The target is a cyclic nucleotide-binding domain-containing protein from the Terrabacteria group.

Target sequence: MKMLAGVPLFEGLSKGDLTKIAKSAKEVTHREGAVLAREGQSGLGFFLITDGTAGVKVGGRTATRLGSGDFFGEISLLDGGPRTATVTAETEVTTLGLTPWVFKRLVDSNPSIASKLLKVMAERLRASSKDPRQ

Starting minibinder sequence: MSLEELQKELEEAEEAGDKEKALELAKKLKEAAIAEMEKEAKSEELRKEFKKIKNYLDAAEENASIDLLIEFFPKVVLEAVKVFKELVEKANQ

Folding the sequences together gives this model.
């Protein structure tokens, strides 16, 4: 619960909502080198990184890095499509995972989360457009 | 073996650090869950939804990392059953 309260995505949620997320979330530890998500494949859920560093590749090219407070898996759960990027652990990575159904309900019930997701997606899109090779 | 029994054994294998046993139990949990949902899929609409869930779980098992299969996949399996039972309940209203 305290860890979730500090996550930017969940800022402004009630204590009750944070408790529901904490009850539904599962902590997963990924070994260095593990593939957390693979471009073109179905995903298992939404994952918030709580510790460690992961590299993101699109079409084989390094696009960005994710650290504590960052998340992945949101795009494929929102549009029902395959993963749009490959995410690989560059260190040991700890995440909090939400199943697809829990994540969808969370977004549907909380317009503030949907708005924050749109902002992050827009920021990532702009970063990619400034470097068309990514 | 019931979903509850498999879940309990899986938790014990995880606590013992027995990754090979945990992986075996996670796969058994999926198969037991599929069998349970199949029994409840009595209409064409429910069979269609069951098939979608089954195909998703089968693909996820095939493609997920070992860390995800042990630590997260069982939760996905159990939530899939919960979601499907909610659909069955709505269909009976």
């Amino acid at each position: 619960m305290k860890m979730l309260a500090g996550v930017p995505l969940f800022e402004g949620l009630s204590k009750g909502d944070l408790t529901k997320i904490a009850k539904s979330a599962k902590e997963v530890t990924h070994r260095e080198g593990a593939v957390l998500a693979r471009e073109g494949q179905s995903g298992l859920g939404f994952f918030l990184i709580t510790d460690g560093t992961a590299g993101v590749k699109v079409g084989g090219r390094t696009a960005t890095r994710l650290g504590s407070g960052d998340f992945f898996g949101e795009i494929s759960l929102l549009d029902g499509g395959p993963r749009t990027a490959t995410v690989t652990a560059e260190t040991e990575v700890t995440t909090l995972g939400l199943t697809p159904w829990v994540f969808k309900r969370l977004v549907d019930s909380n317009p503030s989360i949907a708005s924050k997701l749109l902002k992050v997606m827009a920021e990532r899109l702009r970063a990619s457009s400034k470097d068309p090779r990514q | 073996m019931s979903l509850e029994e498999l879940q309990k054994e899986l938790e014990e294998a995880e606590e013992a650090g027995d990754k090979e046993k945990a992986l075996e139990l996670a796969k058994k949990l999926k198969e037991a869950a599929i069998a349970e949902m199949e029994k409840e899929a009595k209409s064409e609409e429910l069979r269609k939804e069951f098939k979608k869930i089954k195909n998703y779980l089968d693909a996820a098992e095939e493609n997920a990392s070992i860390d995800l299969l042990i630590e997260f996949f069982p939760k996905v399996v159990l939530e899939a059953v919960k979601v499907f039972k909610e659909l069955v309940e709505k269909a009976n209203q």

The structures and binding outcomes described here are all predictions, with no experimental measurements behind them.

The first candidate, Leu68Asp/Phe72Ile, changes two residues in the binder's fourth helix. Leu68 packs against target His30, Leu44 and Phe47, while Phe72 lies among target Lys26, Val28, Leu44, Phe47, Gly97, Leu98 and Thr99. Per the model, binding falls steeply relative to the starting design, and no reliable pose emerges. Putting a charge on this largely nonpolar surface and removing an aromatic ring could each be costly, but their effects cannot be separated here.

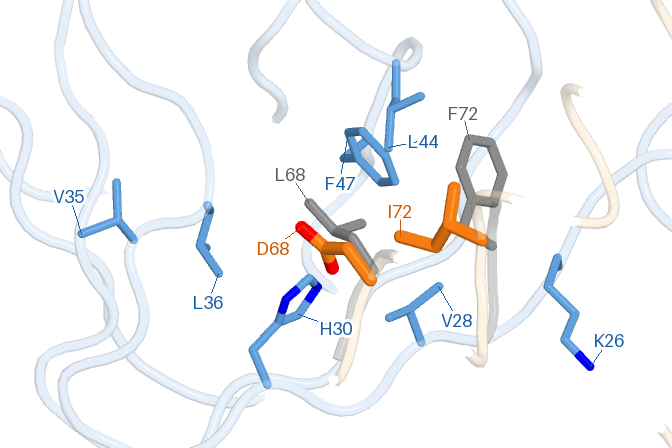
Leu68Asp/Phe72Ile is laid onto the earlier pose near target Val28, Leu44 and Phe47, with old side chains gray, new ones orange and target residues blue. Only one of the repeated predictions is pictured each time, with dashes for its possible hydrogen bonds; the text follows the consensus of the predictions, so the two can differ.

Lys75Gln alters a fourth-helix residue that hydrogen-bonds to the backbone of target Ser24 and rests against Ser24, Lys26 and Thr99. The prediction flags it as likely neutral for affinity. Glutamine keeps the hydrogen bond and the Thr99 contact, so the positive charge appears dispensable.

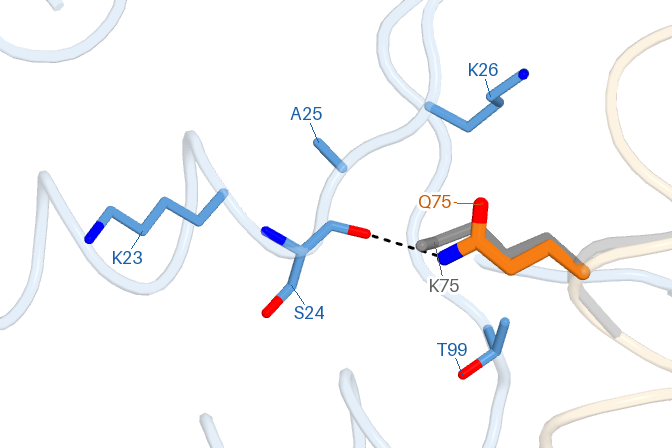
Lys75Gln is shown with target Ser24, Lys26 and Thr99.

Ile66Phe/Val83Leu enlarges two residues on the same helix: Ile66 grazes target Arg31, and Val83 packs against target Trp101. This variant is expected to bind about as strongly as the starting design. Each larger side chain makes much the same contact as its predecessor, so the added bulk seems to find little more to grip.

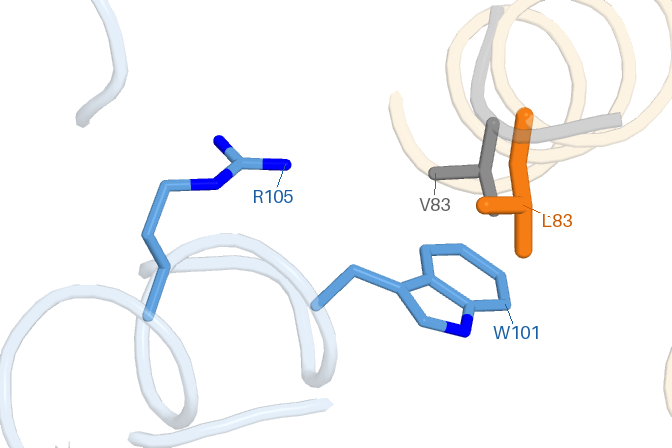
Val83Leu is shown with target Trp101 and Arg105.

Glu71Phe replaces a fourth-helix residue that lies against target Val28 and hydrogen-bonds to the backbone of Thr29, both in a strand. The model estimates essentially no change in binding. The ring still meets Val28, but the hydrogen bond disappears, as does the contact of binder Lys75 with target Lys26. Neither seems essential.

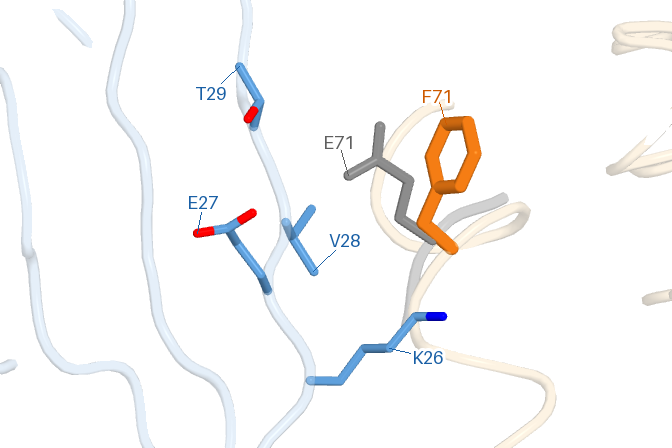
Glu71Phe is shown with target Val28 and Thr29.

Ser65Met/Leu68Ala changes a binder loop residue that brushes target Val35, together with the leucine resting on target His30, Leu44 and Phe47. Predicted binding moves downward. Met65 now packs against Val35, but Ala68 scarcely reaches Leu44. The lost leucine packing is the likelier cause, although neither change is tested alone.

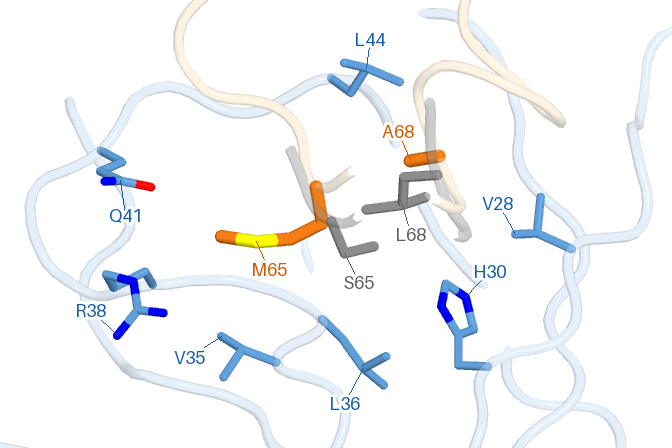
Ser65Met/Leu68Ala is shown with target His30, Val35 and Leu44.

Ile66Thr/Glu79Leu pairs the isoleucine skimming target Arg31 with a fourth-helix glutamate that touches target Thr99 and Trp101 and forms a salt bridge with Arg105. The pair is flagged for a large predicted loss of affinity, with no dependable pose. Since Ile66 contributes so little contact, suspicion falls on losing the acid at 79, though threonine may also weaken the helix.

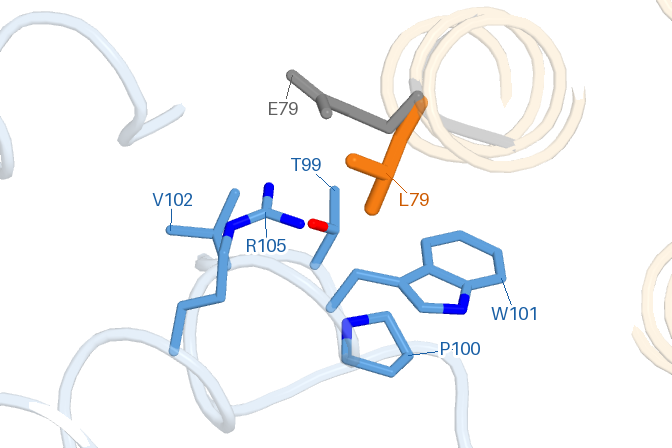
Glu79Leu is laid onto the earlier pose near target Thr99, Trp101 and Arg105.

Glu71Phe/Lys75Tyr puts rings in place of the binder residues that hydrogen-bond to the backbone of target Thr29 and Ser24. The variant is predicted to bind about as well as the starting design. Phe71 stays on target Val28, Tyr75 only skims target Lys26 and Thr99, and both hydrogen bonds are gone. This edge of the interface appears permissive.

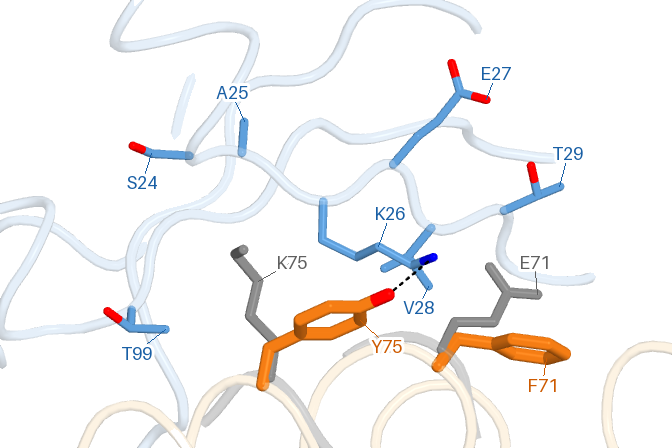
Glu71Phe/Lys75Tyr is shown with target Ser24, Lys26, Val28, Thr29 and Thr99.

Asn63Gly removes a side chain in the binder's third helix that packs against Gln41 in a target loop. By the model's estimate, binding holds steady. Glycine retains only a glancing contact with Gln41, suggesting that this packing contributes little.

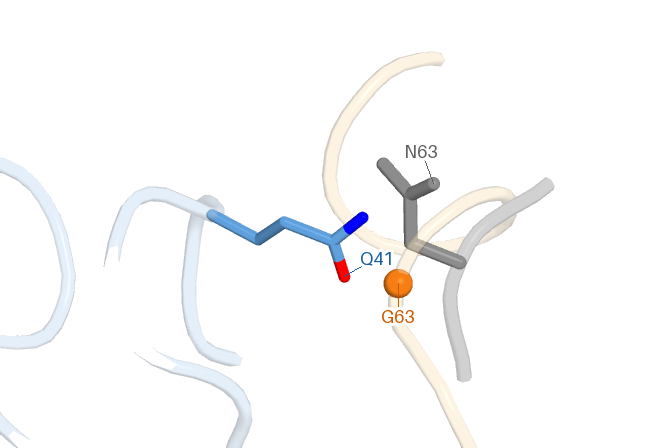
Asn63Gly is shown with target Gln41.

Phe72His changes only the binder ring nestled among target Val28, Leu44, Phe47 and their neighbors. Per the model, binding drops sharply, and the binder cannot be placed with confidence. Histidine is also aromatic, but it is smaller and its nitrogens need hydrogen-bond partners that this patch probably cannot supply. Position 72 appears to need a large nonpolar ring, which could also account for the Leu68Asp/Phe72Ile result.

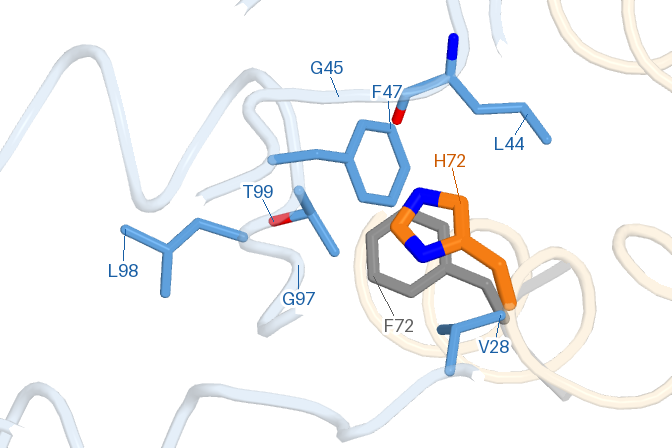
Phe72His is laid onto the earlier pose near target Val28, Leu44 and Phe47.

Val76Met lengthens a fourth-helix residue that touches target Leu44 and Trp101. It is flagged as having no appreciable effect on predicted affinity. Methionine keeps both contacts and also reaches target Pro100. There is evidently room, but the cost of ordering a flexible side chain may offset the extra packing.

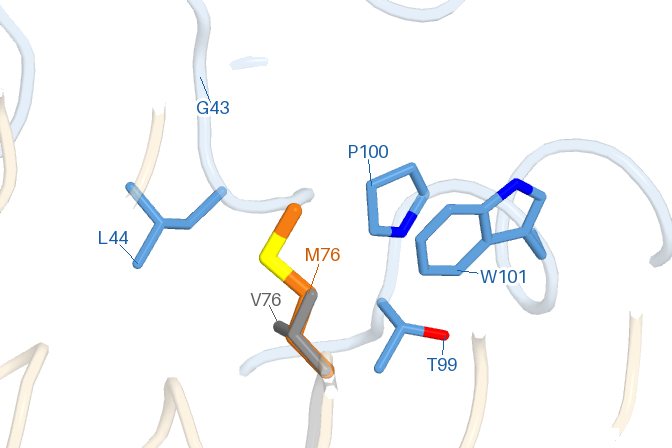
Val76Met is shown with target Leu44, Pro100 and Trp101.

Asn63Gln/Glu71Asp lengthens the binder residue on target Gln41 and shortens the one on target Val28 and Thr29. The variant is expected to match the starting design in binding strength. Gln63 gains a hydrogen bond to the backbone of target Ser42, Asp71 loses the one to Thr29, and binder Lys75 leaves target Lys26. These shifts may cancel, but the earlier variants suggest that each is simply minor.

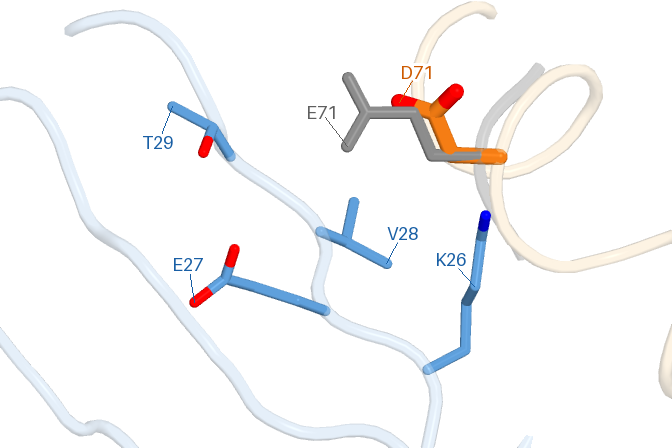
Glu71Asp is shown with target Val28 and Thr29.

Glu71His again changes the residue that meets target Val28 and the Thr29 backbone. The model estimates that binding stays about level. Histidine keeps only the Val28 packing. Elsewhere, binder Glu14 gains a salt bridge with target Lys26, and binder Glu79 a hydrogen bond to target Thr99, without evident net benefit.

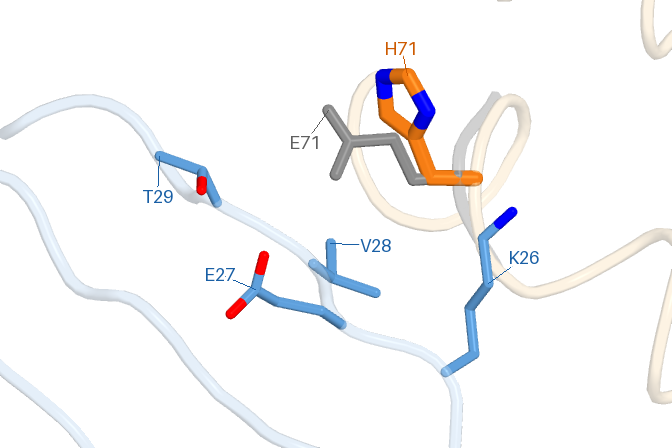
Glu71His is shown with target Val28 and Thr29.

Glu14Gln neutralizes a residue in the binder's first helix that has no consistent target contact in the starting design. Predicted binding moves neither up nor down. Glutamine finds no steady partner either, so this position probably lies outside the working interface.

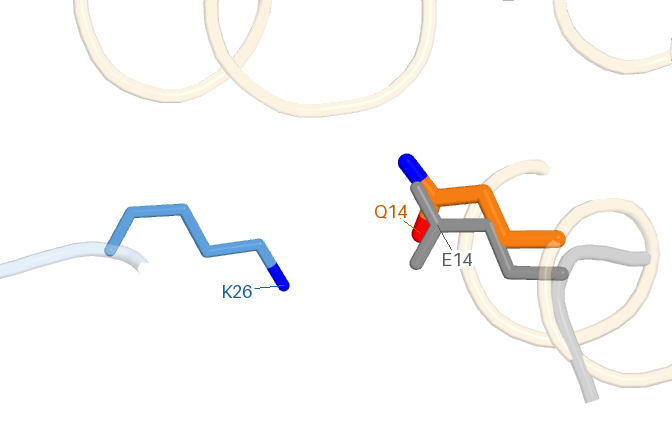
Glu14Gln is shown with target Lys26.

Val83Ala trims a binder residue lying against target Trp101. The prediction flags little or no change in affinity. Alanine still touches the ring, and binder Glu79 picks up a hydrogen bond to target Thr99. With alanine, valine and leucine all accepted, size seems to matter little at 83.

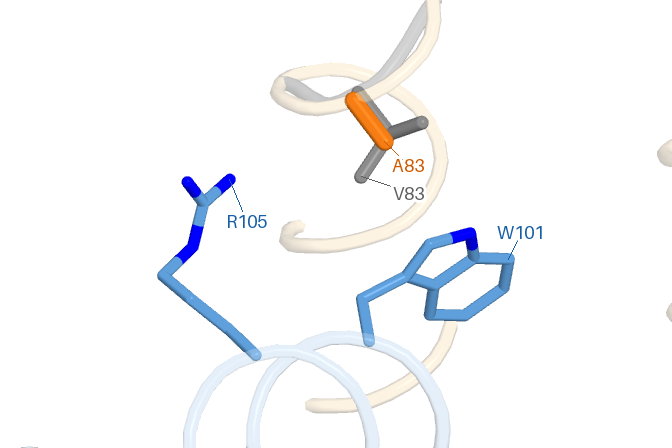
Val83Ala is shown with target Trp101 and Arg105.

Asp67Arg/Ala80Leu changes two fourth-helix residues. Asp67 packs against target His30 and holds target Arg31 through a salt bridge and a backbone hydrogen bond, while Ala80 sits against target Trp101. The variant is predicted to bind far more weakly, and its pose is uncertain. Arg67 would face a like charge, and Leu80 may crowd the tryptophan; either or both could be responsible.

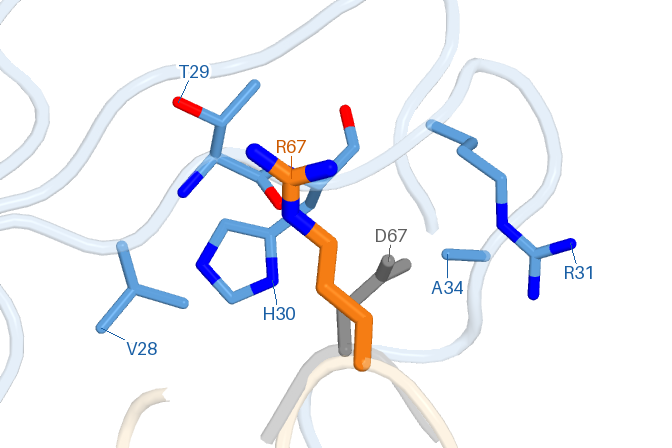
Asp67Arg is laid onto the earlier pose near target His30 and Arg31.

Glu79Asp shortens the binder acid that touches target Thr99 and Trp101 and pairs with Arg105. The model estimates stronger binding, and this candidate replaces the starting sequence as the best design so far. Aspartate gives up the salt bridge, keeps the packing and hydrogen-bonds to Thr99. The shorter side chain may hold that bond at less cost in flexibility. The bond alone is not a full explanation, since Glu79 also forms it in the Glu71His and Val83Ala variants without an overall gain.

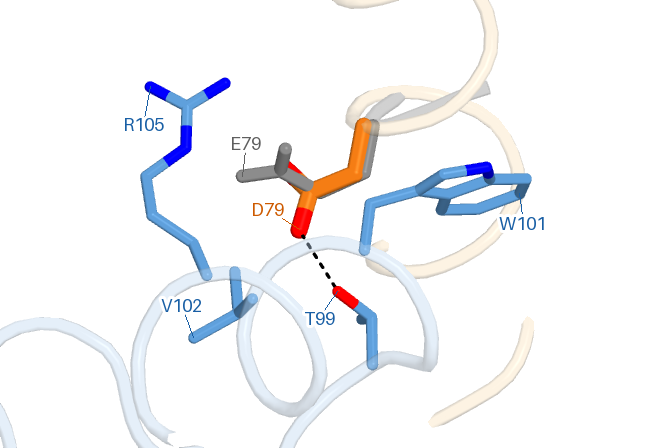
Glu79Asp is shown with target Thr99, Trp101 and Arg105.

Lys19Glu, made on the Asp79 design, reverses a positive charge in the binder's second helix that lies close to target Arg31. Per the model, binding moves upward, and the change is carried forward. Glu19 forms a salt bridge with Arg31, plausibly turning repulsion into attraction. Binder Asn63 also gains a hydrogen bond to target Gln41, and binder Asp67 recovers its contacts with target His30 and the Arg31 backbone.

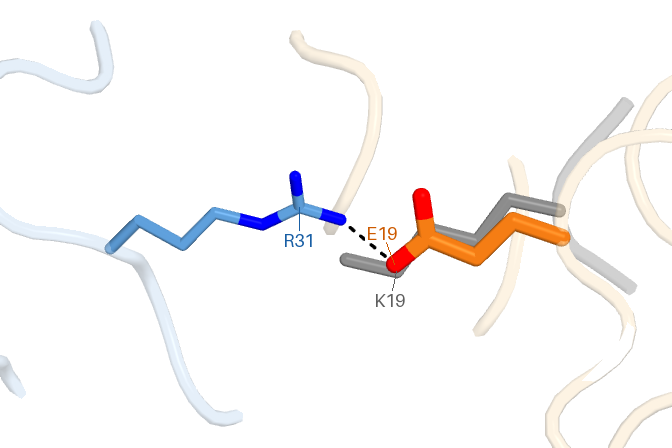
Lys19Glu is shown with target Arg31.

Glu71Gln/Lys75Val removes two charges from the best design so far. There, Glu71 meets target Val28 and the Thr29 backbone, while Lys75 touches target Thr99 and hydrogen-bonds to the Ser24 backbone. The pair is flagged for a predicted affinity gain, and both changes are kept. Gln71 preserves the glutamate's contacts, whereas Val75 trades the lysine's for packing against target Lys26. A compact nonpolar group may suit that lysine's hydrocarbon stem. Charge removal alone is a doubtful explanation, since earlier uncharged replacements at both positions make no difference, and neither new residue is tested separately.

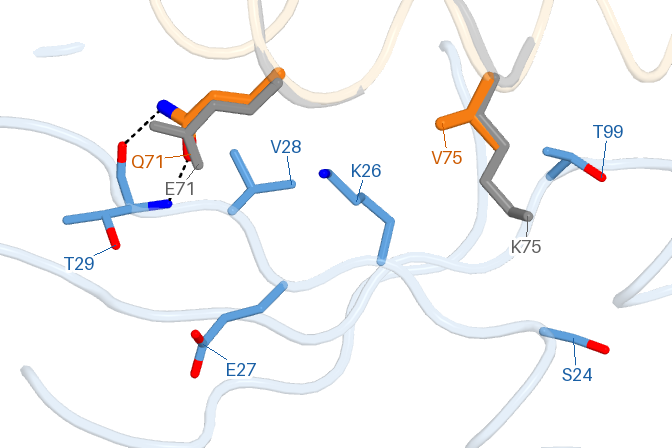
Glu71Gln/Lys75Val is shown with target Ser24, Lys26, Val28, Thr29 and Thr99.

Tyr56Phe removes the hydroxyl from a third-helix residue that hydrogen-bonds to the backbone of target Gly43 and Leu44 and packs against Trp101. The variant is expected to bind about as strongly as the best design so far, which keeps its tyrosine. Phenylalanine loses the hydrogen bonds but stays on Trp101 and adds target Pro100, so packing may compensate.

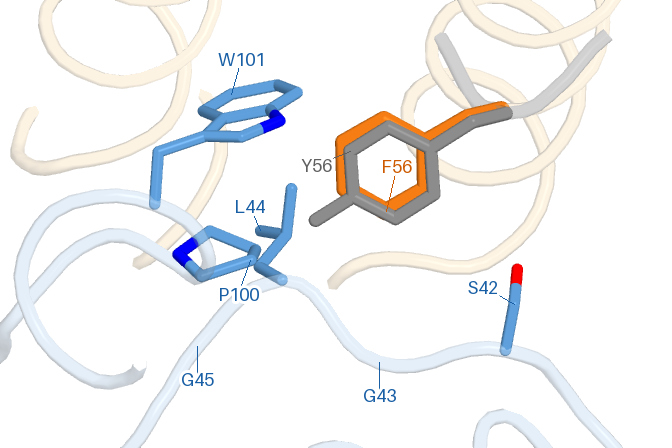
Tyr56Phe is shown with target Gly43, Leu44, Pro100 and Trp101.

The best design overall carries Lys19Glu/Glu71Gln/Lys75Val/Glu79Asp. It has a confidently modelled interface and is predicted to bind far better than the starting design.

Final sequence: MSLEELQKELEEAEEAGDEEKALELAKKLKEAAIAEMEKEAKSEELRKEFKKIKNYLDAAEENASIDLLIQFFPVVVLDAVKVFKELVEKANQ

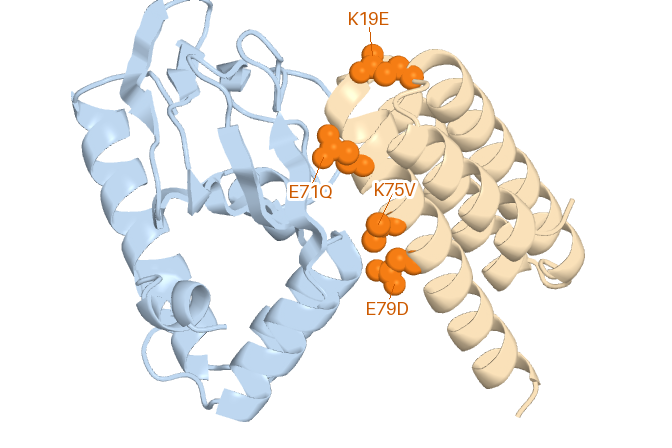
The final complex shows the target in pale blue and the binder in pale orange, with side chains that differ from the start as orange spheres.

Against this target, the predictions favor a nonpolar center carried by the binder's fourth helix. Phe72 on target Val28, Leu44 and Phe47 is the clearest requirement, with Leu68 probably supporting it. Target Trp101 is covered by an aromatic ring at binder position 56 and by nonpolar residues at 76, 80 and 83. Extra bulk brings no gain at 76 or 83, and position 80 is safest left small.

Around that center, the predictions favor acids at binder positions 19 and 67 facing target Arg31, a short acid at 79 beside target Thr99, and the pairing of Gln71 with Val75 along the target strand bearing Lys26 and Val28. Binder positions 14 and 63 appear forgiving. The predictions argue against smaller or polar residues at 68 and 72, against positive charge near target Arg31 and, more tentatively, against a nonpolar residue at 79.